Interviewer: The target is a type II toxin-antitoxin system HicB family antitoxin from Bacillales, possibly a single domain of it.

Target sequence: MKKEFKQTAVFYYEHHYAKKGDYQIHVRFPDLLALGLPAFTVGNSLEDAIEAAKEILEMMVECAEEDGIVLPDPTPIEMIQIDRGFDLDAPPFRILVEHVSIYL

Starting minibinder: MRSRRERRAERRRRIRSDPLARRRLRTIKRALQAEYVRQNGRPPTRRERIEEVAEYVRSPGRSDPAIRRFVSRYLDLIEVYLDR

Co-folded model of the target and the binder:
């Protein structure tokens, strides 16, 4: 039986840098980023972004295991602080906070 | 025994033939490119991709230890991403 590994992700909907009228969804995992893990990626749709997010989670689990880092329980969705630490010339037009799960 | 060029060519063939490695290469490429685009408003050139990774490797006292370990663990995939 495989065990669920769940983390809270923030999905930032940002206009595409080149294709007018298009967008990308940038994904960040705040709890993992706080540990210094490079837990970020991007997708071209919500479905694509979720798939990419699961792939990055698998890789982060492997990195943490190799380094002896204990991965935290996810911060509840309602407690997530929205990270605005990037250039805001083109801020996100939608933000979604959700759980992403993989099975180990 | 084998040259550096030959070792790189073998790594590329192995990665291209392995579905899991190809998926992870795509994910690493997307993550690194997305971070660059977010900071600069455009995708990186090949030279800029190489410089970004080299900065992580070259400056260990200023690099986040977790980032260095991530690069080290996935170096084969990152090298394929950089090699155009």
């Amino acid at each position: 039986m495989k065990k669920e590994f769940k983390q809270t992700a923030v999905f930032y909907y940002e206009h595409h840098y080149a294709k007018k009228g298009d967008y990308q969804i940038h994904v960040r995992f705040p709890d993992l980023l706080a540990l210094g893990l490079p837990a970020f990626t991007v997708g071209n749709s919500l479905e694509d972004a979720i798939e990419a997010a699961k792939e990055i989670l698998e890789m982060m689990v492997e990195c943490a295991e190799e380094d002896g880092i204990v991965l935290p329980d996810p911060t509840p969705i309602e407690m997530i602080q929205i990270d605005r630490g990037f250039d805001l010339d083109a801020p996100p037009f939608r933000i979604l906070v959700e759980h992403v799960s993989i099975y180990l | 025994m084998r040259s550096r060029r030959e070792r790189r060519a073998e790594r590329r063939r192995r990665i291209r033939s392995d579905p899991l490695a190809r998926r992870r290469l795509r994910t690493i490429k997307r993550a690194l490119q997305a971070e660059y685009v977010r900071q600069n408003g455009r995708p990186p050139t090949r030279r800029e991709r190489i410089e970004e990774v080299a900065e992580y490797v070259r400056s260990p006292g200023r690099s986040d230890p977790a980032i260095r370990r991530f690069v080290s663990r996935y170096l084969d995939l990152i090298e394929v991403y950089l090699d155009r």

Designer: All structures and binding changes here are computed predictions, not laboratory measurements.

Interviewer: With the starting binder as the template, what is the expected binding outcome of p.Arg73Lys/p.Tyr74Trp?

Designer: Probably unchanged binding, so the template stays. In the binder's fourth helix, Lys73 keeps arginine's salt bridge to target Glu66 but drops the one to Glu62. Trp74 still rests against target Met59, without tyrosine's hydrogen bonds to that backbone and Glu62. Keeping a positive charge and an aromatic ring may be enough.

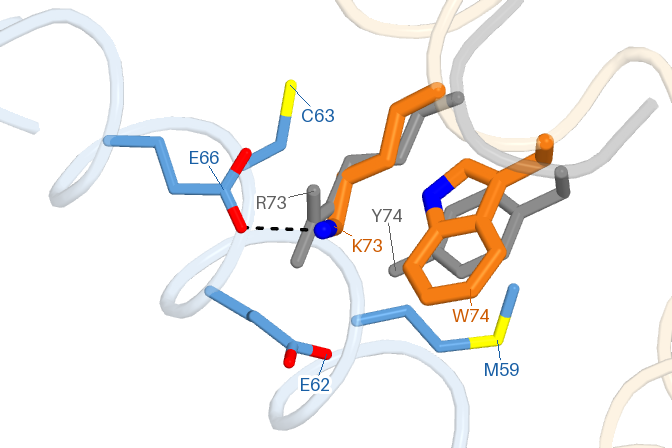
p.Arg73Lys/p.Tyr74Trp beside target Met59, Glu62, Cys63 and Glu66, with old side chains gray, new ones orange and target residues blue. Each close-up shows one of several predicted models, with close polar atoms joined by dashes; some don't hold up in repeat predictions, and the text doesn't count them.

Interviewer: Should p.Glu35Asn be considered a gain-of-binding variant?

Designer: No, it is predicted to lose binding. Glu35, in the binder's second helix, pairs with target Arg28 and lies against Phe40. The shorter, neutral asparagine keeps only the Phe40 contact. The binder also takes a different pose, so the missing charge pair may not be the whole explanation.

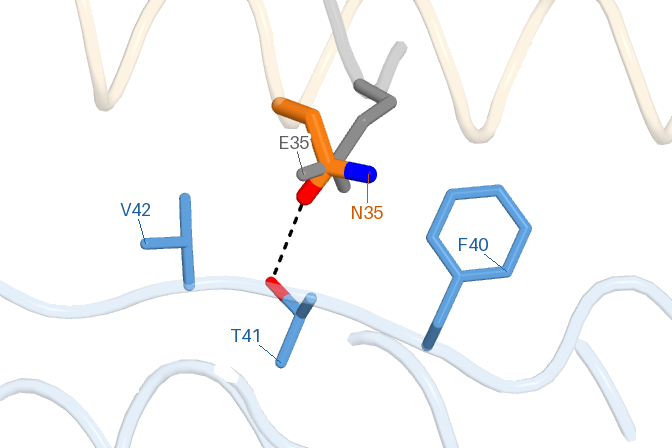
p.Glu35Asn near target Phe40, Thr41 and Val42, with the old binder laid onto the new pose.

Interviewer: Does p.Arg23Glu render the binder less effective at binding the target?

Designer: Yes, far less effective in the prediction. Arg23, in the second helix, forms salt bridges with target Glu55 and Glu58. With glutamate there, no reliable pose emerges, plausibly because a negative charge now faces an acidic helix.

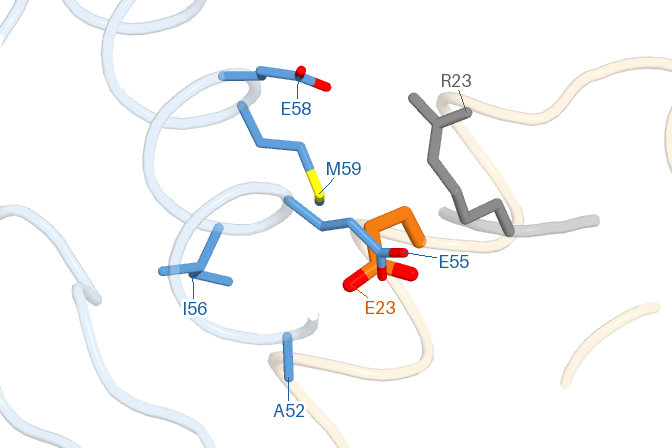
p.Arg23Glu overlaid on the template's pose, near target Glu55, Glu58 and Met59.

Interviewer: With p.Arg30Leu, does the binder become less sticky toward the target?

Designer: Yes, it is modelled as less sticky. Arg30 reaches from the second helix to target Asp48. Leucine settles against target Val42 instead, and that hydrophobic contact apparently cannot repay the lost salt bridge.

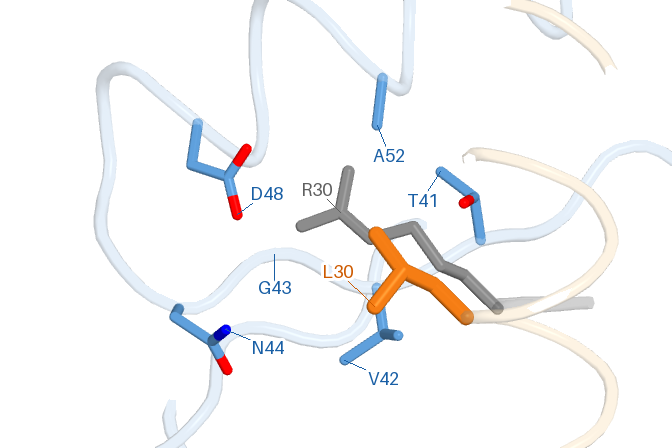
p.Arg30Leu among target Thr41, Val42, Asp48 and Ala52.

Interviewer: True or false: p.Arg24Ala/p.Ala66Glu makes it a weaker binder.

Designer: True, much weaker by prediction, with no dependable pose. Binder Arg24 lies along target Met59 and pairs with Glu62, and alanine is too short for either job. Binder Ala66, in the fourth helix, touches target Leu37, where a charged glutamate may fit poorly. Either substitution could be responsible.

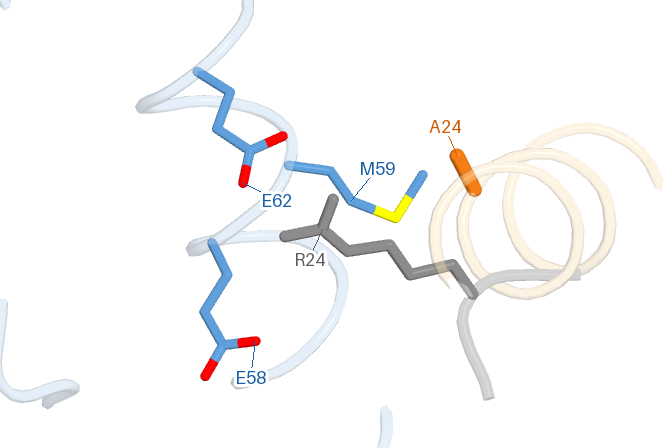
p.Arg24Ala overlaid on the template's pose, beside target Glu58, Met59 and Glu62.

Interviewer: What outcome is expected for p.Leu20Gln/p.Val37Ile?

Designer: Probably improved binding, and this candidate becomes the template. Both sites are in the second helix. Position 20 has no lasting target contact either way, while the larger Ile37 keeps valine's contact with target Tyr17 and also reaches His26. Binder Arg30 gains a hydrogen bond to the target's Val42 backbone, though Arg23 loses its bridge to Glu55. Fuller packing may help, but neither substitution can be credited alone.

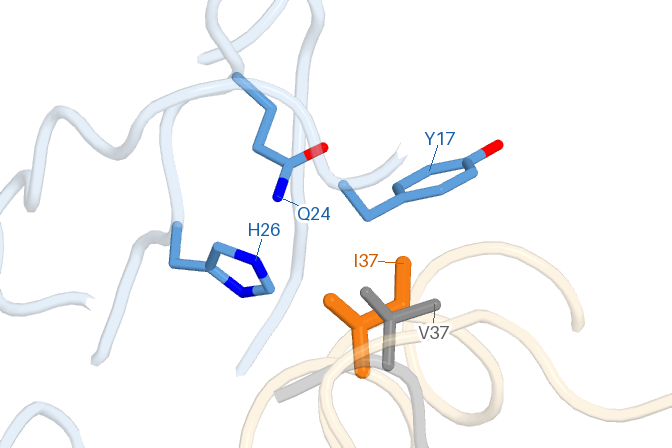
p.Val37Ile beside target Tyr17, Gln24 and His26.

Interviewer: Would p.Arg69Gln count as a gain-of-binding variant?

Designer: No, a loss is predicted. In the new template, Arg69 of the fourth helix lies against target Leu37 and Pro38 and forms a salt bridge with Asp67. Glutamine only grazes target Gly36, suggesting that arginine's reach and charge both serve this site.

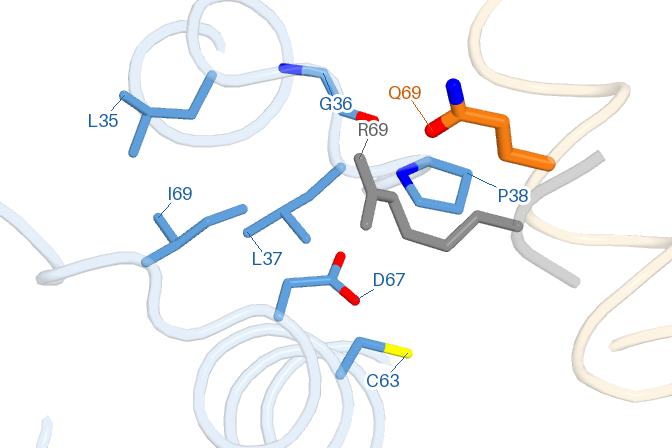
p.Arg69Gln near target Gly36, Leu37, Pro38 and Asp67.

Interviewer: Is the binder less effective with p.Arg26Lys?

Designer: Yes, it is computed to be less effective. Arg26, in the second helix, bridges to target Glu55, which lysine hardly reaches. Lysine keeps the charge, so the difference may lie in its shorter reach and smaller charged tip.

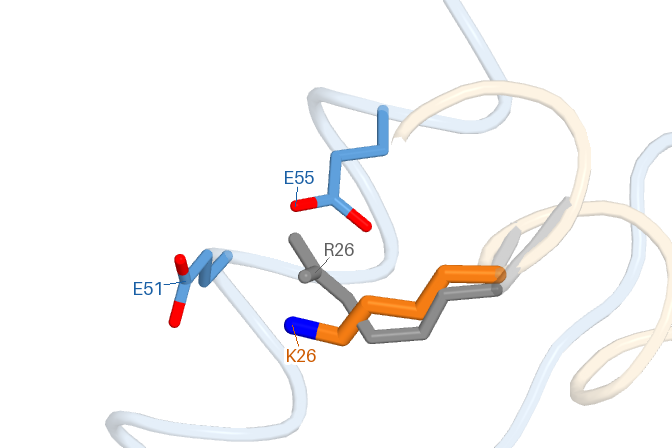
p.Arg26Lys beside target Glu51 and Glu55.

Interviewer: Does p.Arg24Met/p.Arg73Asp make the binder less sticky?

Designer: Yes, far less sticky in the model, and the pose becomes uncertain. Methionine at binder position 24 could still lie along target Met59, but cannot form arginine's salt bridge with Glu62. Binder Arg73 pairs with target Glu66 and Asp67, which would probably repel aspartate. The two effects cannot be separated here.

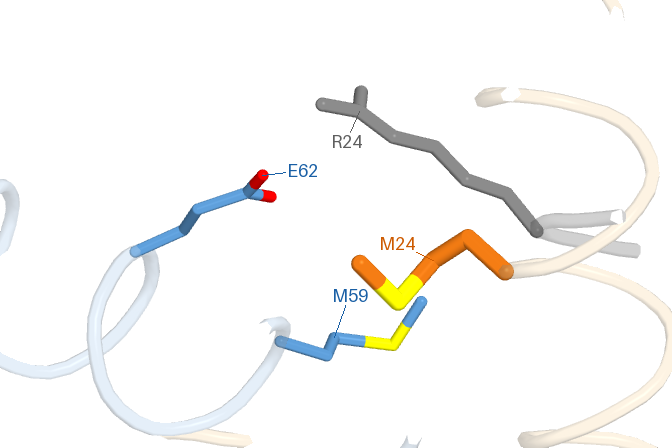
p.Arg24Met overlaid on the template's pose, beside target Met59 and Glu62.

Interviewer: True or false: p.Arg26His/p.Arg42Lys weakens binding.

Designer: False; predicted binding barely shifts, and the template stays. His26 gives up the salt bridge and just brushes target Glu55. In the loop after the second helix, Lys42 sits against target Tyr17, which arginine only skimmed. Binder Glu35 also loses its bridge to target Arg28. Gains and losses may cancel, but evidently neither bridge is indispensable.

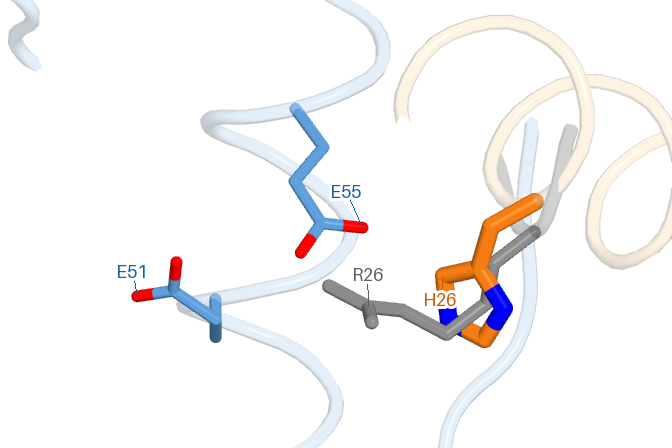
p.Arg26His beside target Glu51 and Glu55.

Interviewer: What binding outcome should we expect from p.Arg26Tyr?

Designer: Probably diminished binding. Tyrosine replaces the bridge to target Glu55 with no stable contact, and binder Ile37 and Arg38 come away from target His26 and Phe86. Arginine seems the best fit here, although the histidine candidate shows that its loss can be tolerated alongside another change.

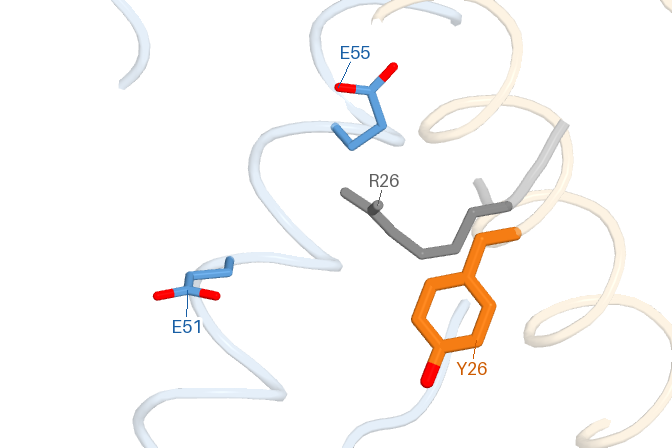
p.Arg26Tyr beside target Glu51 and Glu55.

Interviewer: Is p.Arg24Leu/p.Arg38Ala a gain-of-binding variant?

Designer: No, the predicted loss is large, and no trustworthy pose remains. Leucine at binder position 24 cannot pair with target Glu62. Alanine at 38, late in the second helix, removes a positive charge close to target Arg28, but also the long side chain that lies on Gly85 and Phe86. Every candidate lacking Arg24 fares badly, which implicates it, though each carries a second substitution.

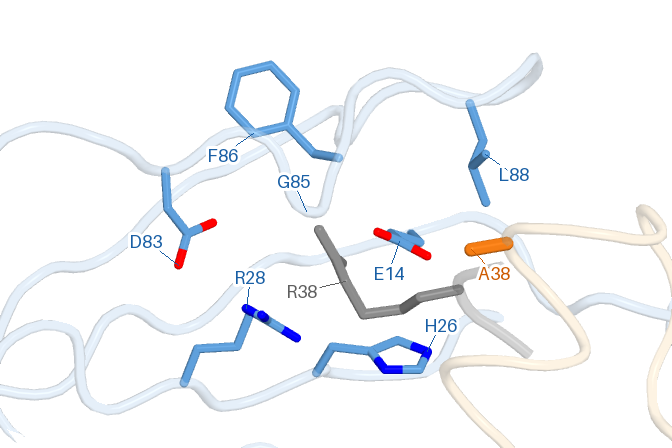
p.Arg38Ala overlaid on the template's pose, near target Arg28, Gly85 and Phe86.

Interviewer: Does p.Arg49Leu leave the binder less effective?

Designer: No, it is predicted to be more effective, and it becomes the template, keeping Gln20 and Ile37. Position 49, in the third helix, has no persistent target contact as arginine or leucine. Elsewhere, binder Arg42 takes over from Ile37 against target Tyr17, Ile67 replaces Ala66 against Phe40, and Glu35 loses its bridge to Arg28. These contacts do not clearly explain the gain, which may arise within the binder's own fold.

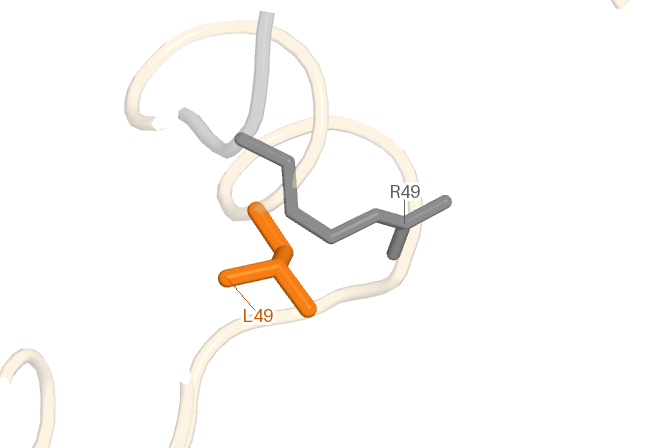
p.Arg49Leu with the old binder laid onto the new pose and no target residue close enough to draw.

Interviewer: Does the binder become less sticky with p.Arg73Ile?

Designer: Yes, it is expected to be much less sticky, and it finds no convincing pose. Arg73 rests on target Cys63 and bridges to Glu66 and Asp67. Isoleucine offers those acids no partner. Since the lysine candidate holds up and the aspartate one does not, positive charge looks like the requirement.

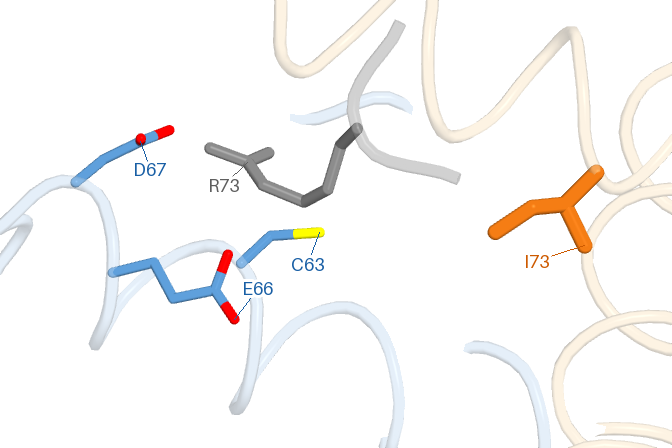
p.Arg73Ile overlaid on the template's pose, beside target Cys63, Glu66 and Asp67.

Interviewer: True or false: p.Thr27Ser/p.Ala31Gly gives a weaker binder.

Designer: True, far weaker as modelled. Each substitution takes a methyl group from the second helix. Ser27 keeps threonine's hydrogen bond to target Glu55 and its contact with Ile56, but no longer nestles against Glu55 and Met59. Gly31 scarcely meets target Phe40, on which alanine sits. Together they probably loosen a close fit, and glycine may also destabilize the helix.

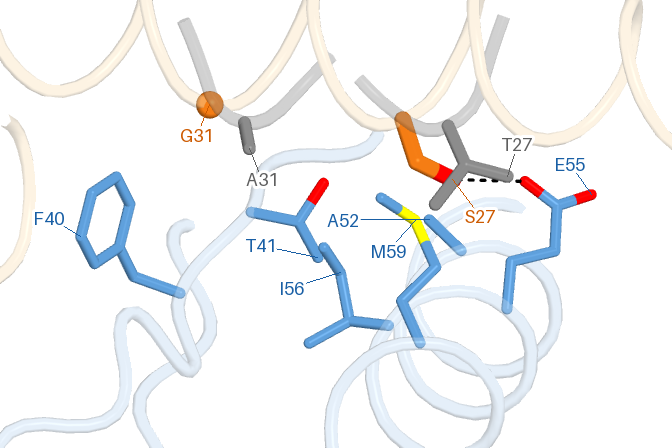
p.Thr27Ser/p.Ala31Gly among target Phe40, Thr41, Glu55, Ile56 and Met59.

Interviewer: What is the likely outcome of p.Ala31Gly/p.Pro60Asn?

Designer: Binding is predicted to fall. Gly31 again trades alanine's contact with target Phe40 for a faint touch. Asn60, in a binder loop, meets target Gly36, whereas proline has no regular partner. The pose shifts: binder Thr27 moves toward target Thr41, and Arg26 loses its bridge to Glu55. The new contacts apparently do not compensate.

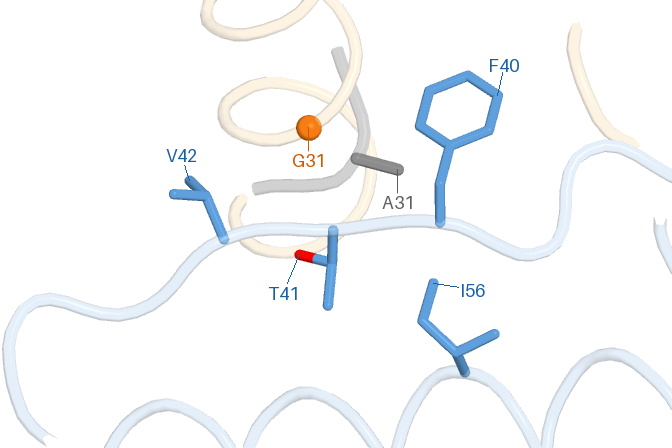
p.Ala31Gly near target Phe40, Thr41, Val42 and Ile56.

Interviewer: Should p.Asp64Asn/p.Arg69Asn be classed as gaining binding?

Designer: No, it loses binding in the prediction. Binder loop position 64 makes no consistent target contact before or after. In this template, Arg69 hydrogen-bonds to the target's Gly36 backbone and bridges to Asp67, and the short asparagine does neither. Given the earlier glutamine result, position 69 is the likelier cause.

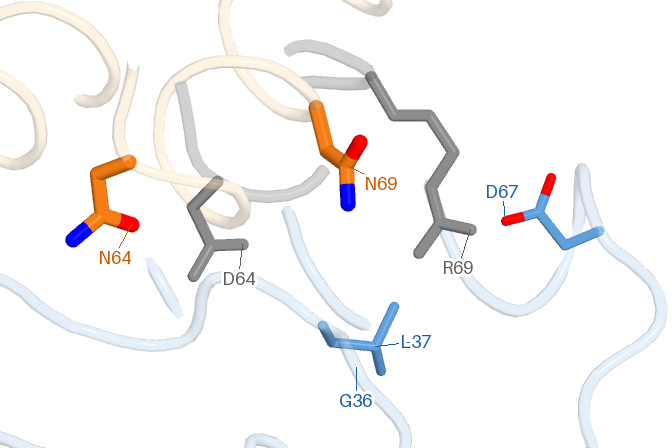
p.Asp64Asn/p.Arg69Asn, with target Gly36, Leu37 and Asp67.

Interviewer: Does p.Ala31Gly/p.Arg69Asn make the binder less effective?

Designer: Yes, less effective by computation. Gly31 loses alanine's firm contact with target Phe40, while Asn69 gives up arginine's polar bonds and only grazes Asp67. The pose shifts, again bringing binder Thr27 to target Thr41 and parting Arg26 from Glu55. Every Gly31 candidate falls behind, but glycine never appears alone, so its share is uncertain.

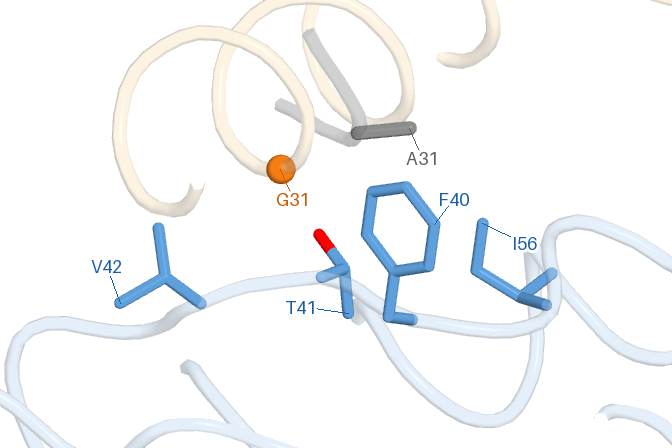
p.Ala31Gly beside target Phe40, Thr41, Val42 and Ile56.

Interviewer: Which design is best overall?

Designer: The one carrying p.Leu20Gln/p.Val37Ile/p.Arg49Leu. It is predicted to bind far better than the starting binder, with a confidently modelled interface.

Final sequence: MRSRRERRAERRRRIRSDPQARRRLRTIKRALQAEYIRQNGRPPTRRELIEEVAEYVRSPGRSDPAIRRFVSRYLDLIEVYLDR

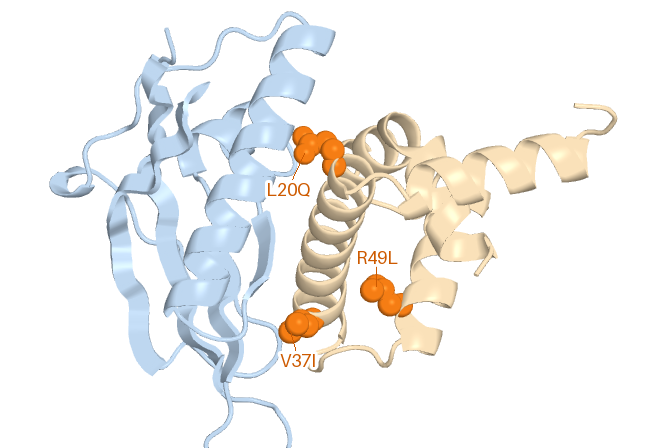
The whole final complex, with the target pale blue, the binder pale orange and side chains that differ from the start as orange spheres.

Interviewer: What does this target want from a binder?

Designer: The predictions favor positive side chains facing its acidic residues, presented by the binder's second and fourth helices. That means arginine at 30 for target Asp48, at 69 for Asp67 and the Gly36 backbone, and at 73 for Glu66 and Asp67, where lysine may also serve. Arg24 opposite target Glu62 looks important, though it is never changed alone, and Arg26 opposite Glu55 is preferred but not essential.

Between those charges, the models favor close packing. Binder Thr27 and Ala31 fit against target Ile56, Met59 and Phe40, while Ile28, Phe70 and Tyr74 gather around Met59. Toward the edge, binder Ile37, Arg38 and Arg42 meet target His26, Phe86 and Tyr17, respectively. Glutamate is preferred to asparagine at 35, although its salt bridge is absent from the final model. Gln20 and Leu49 are retained without a steady hold on the target.

The predictions argue against acidic side chains at 23 or 73, against swapping the bridging arginines for hydrophobic or shorter neutral residues, and against trimming positions 27 and 31 together.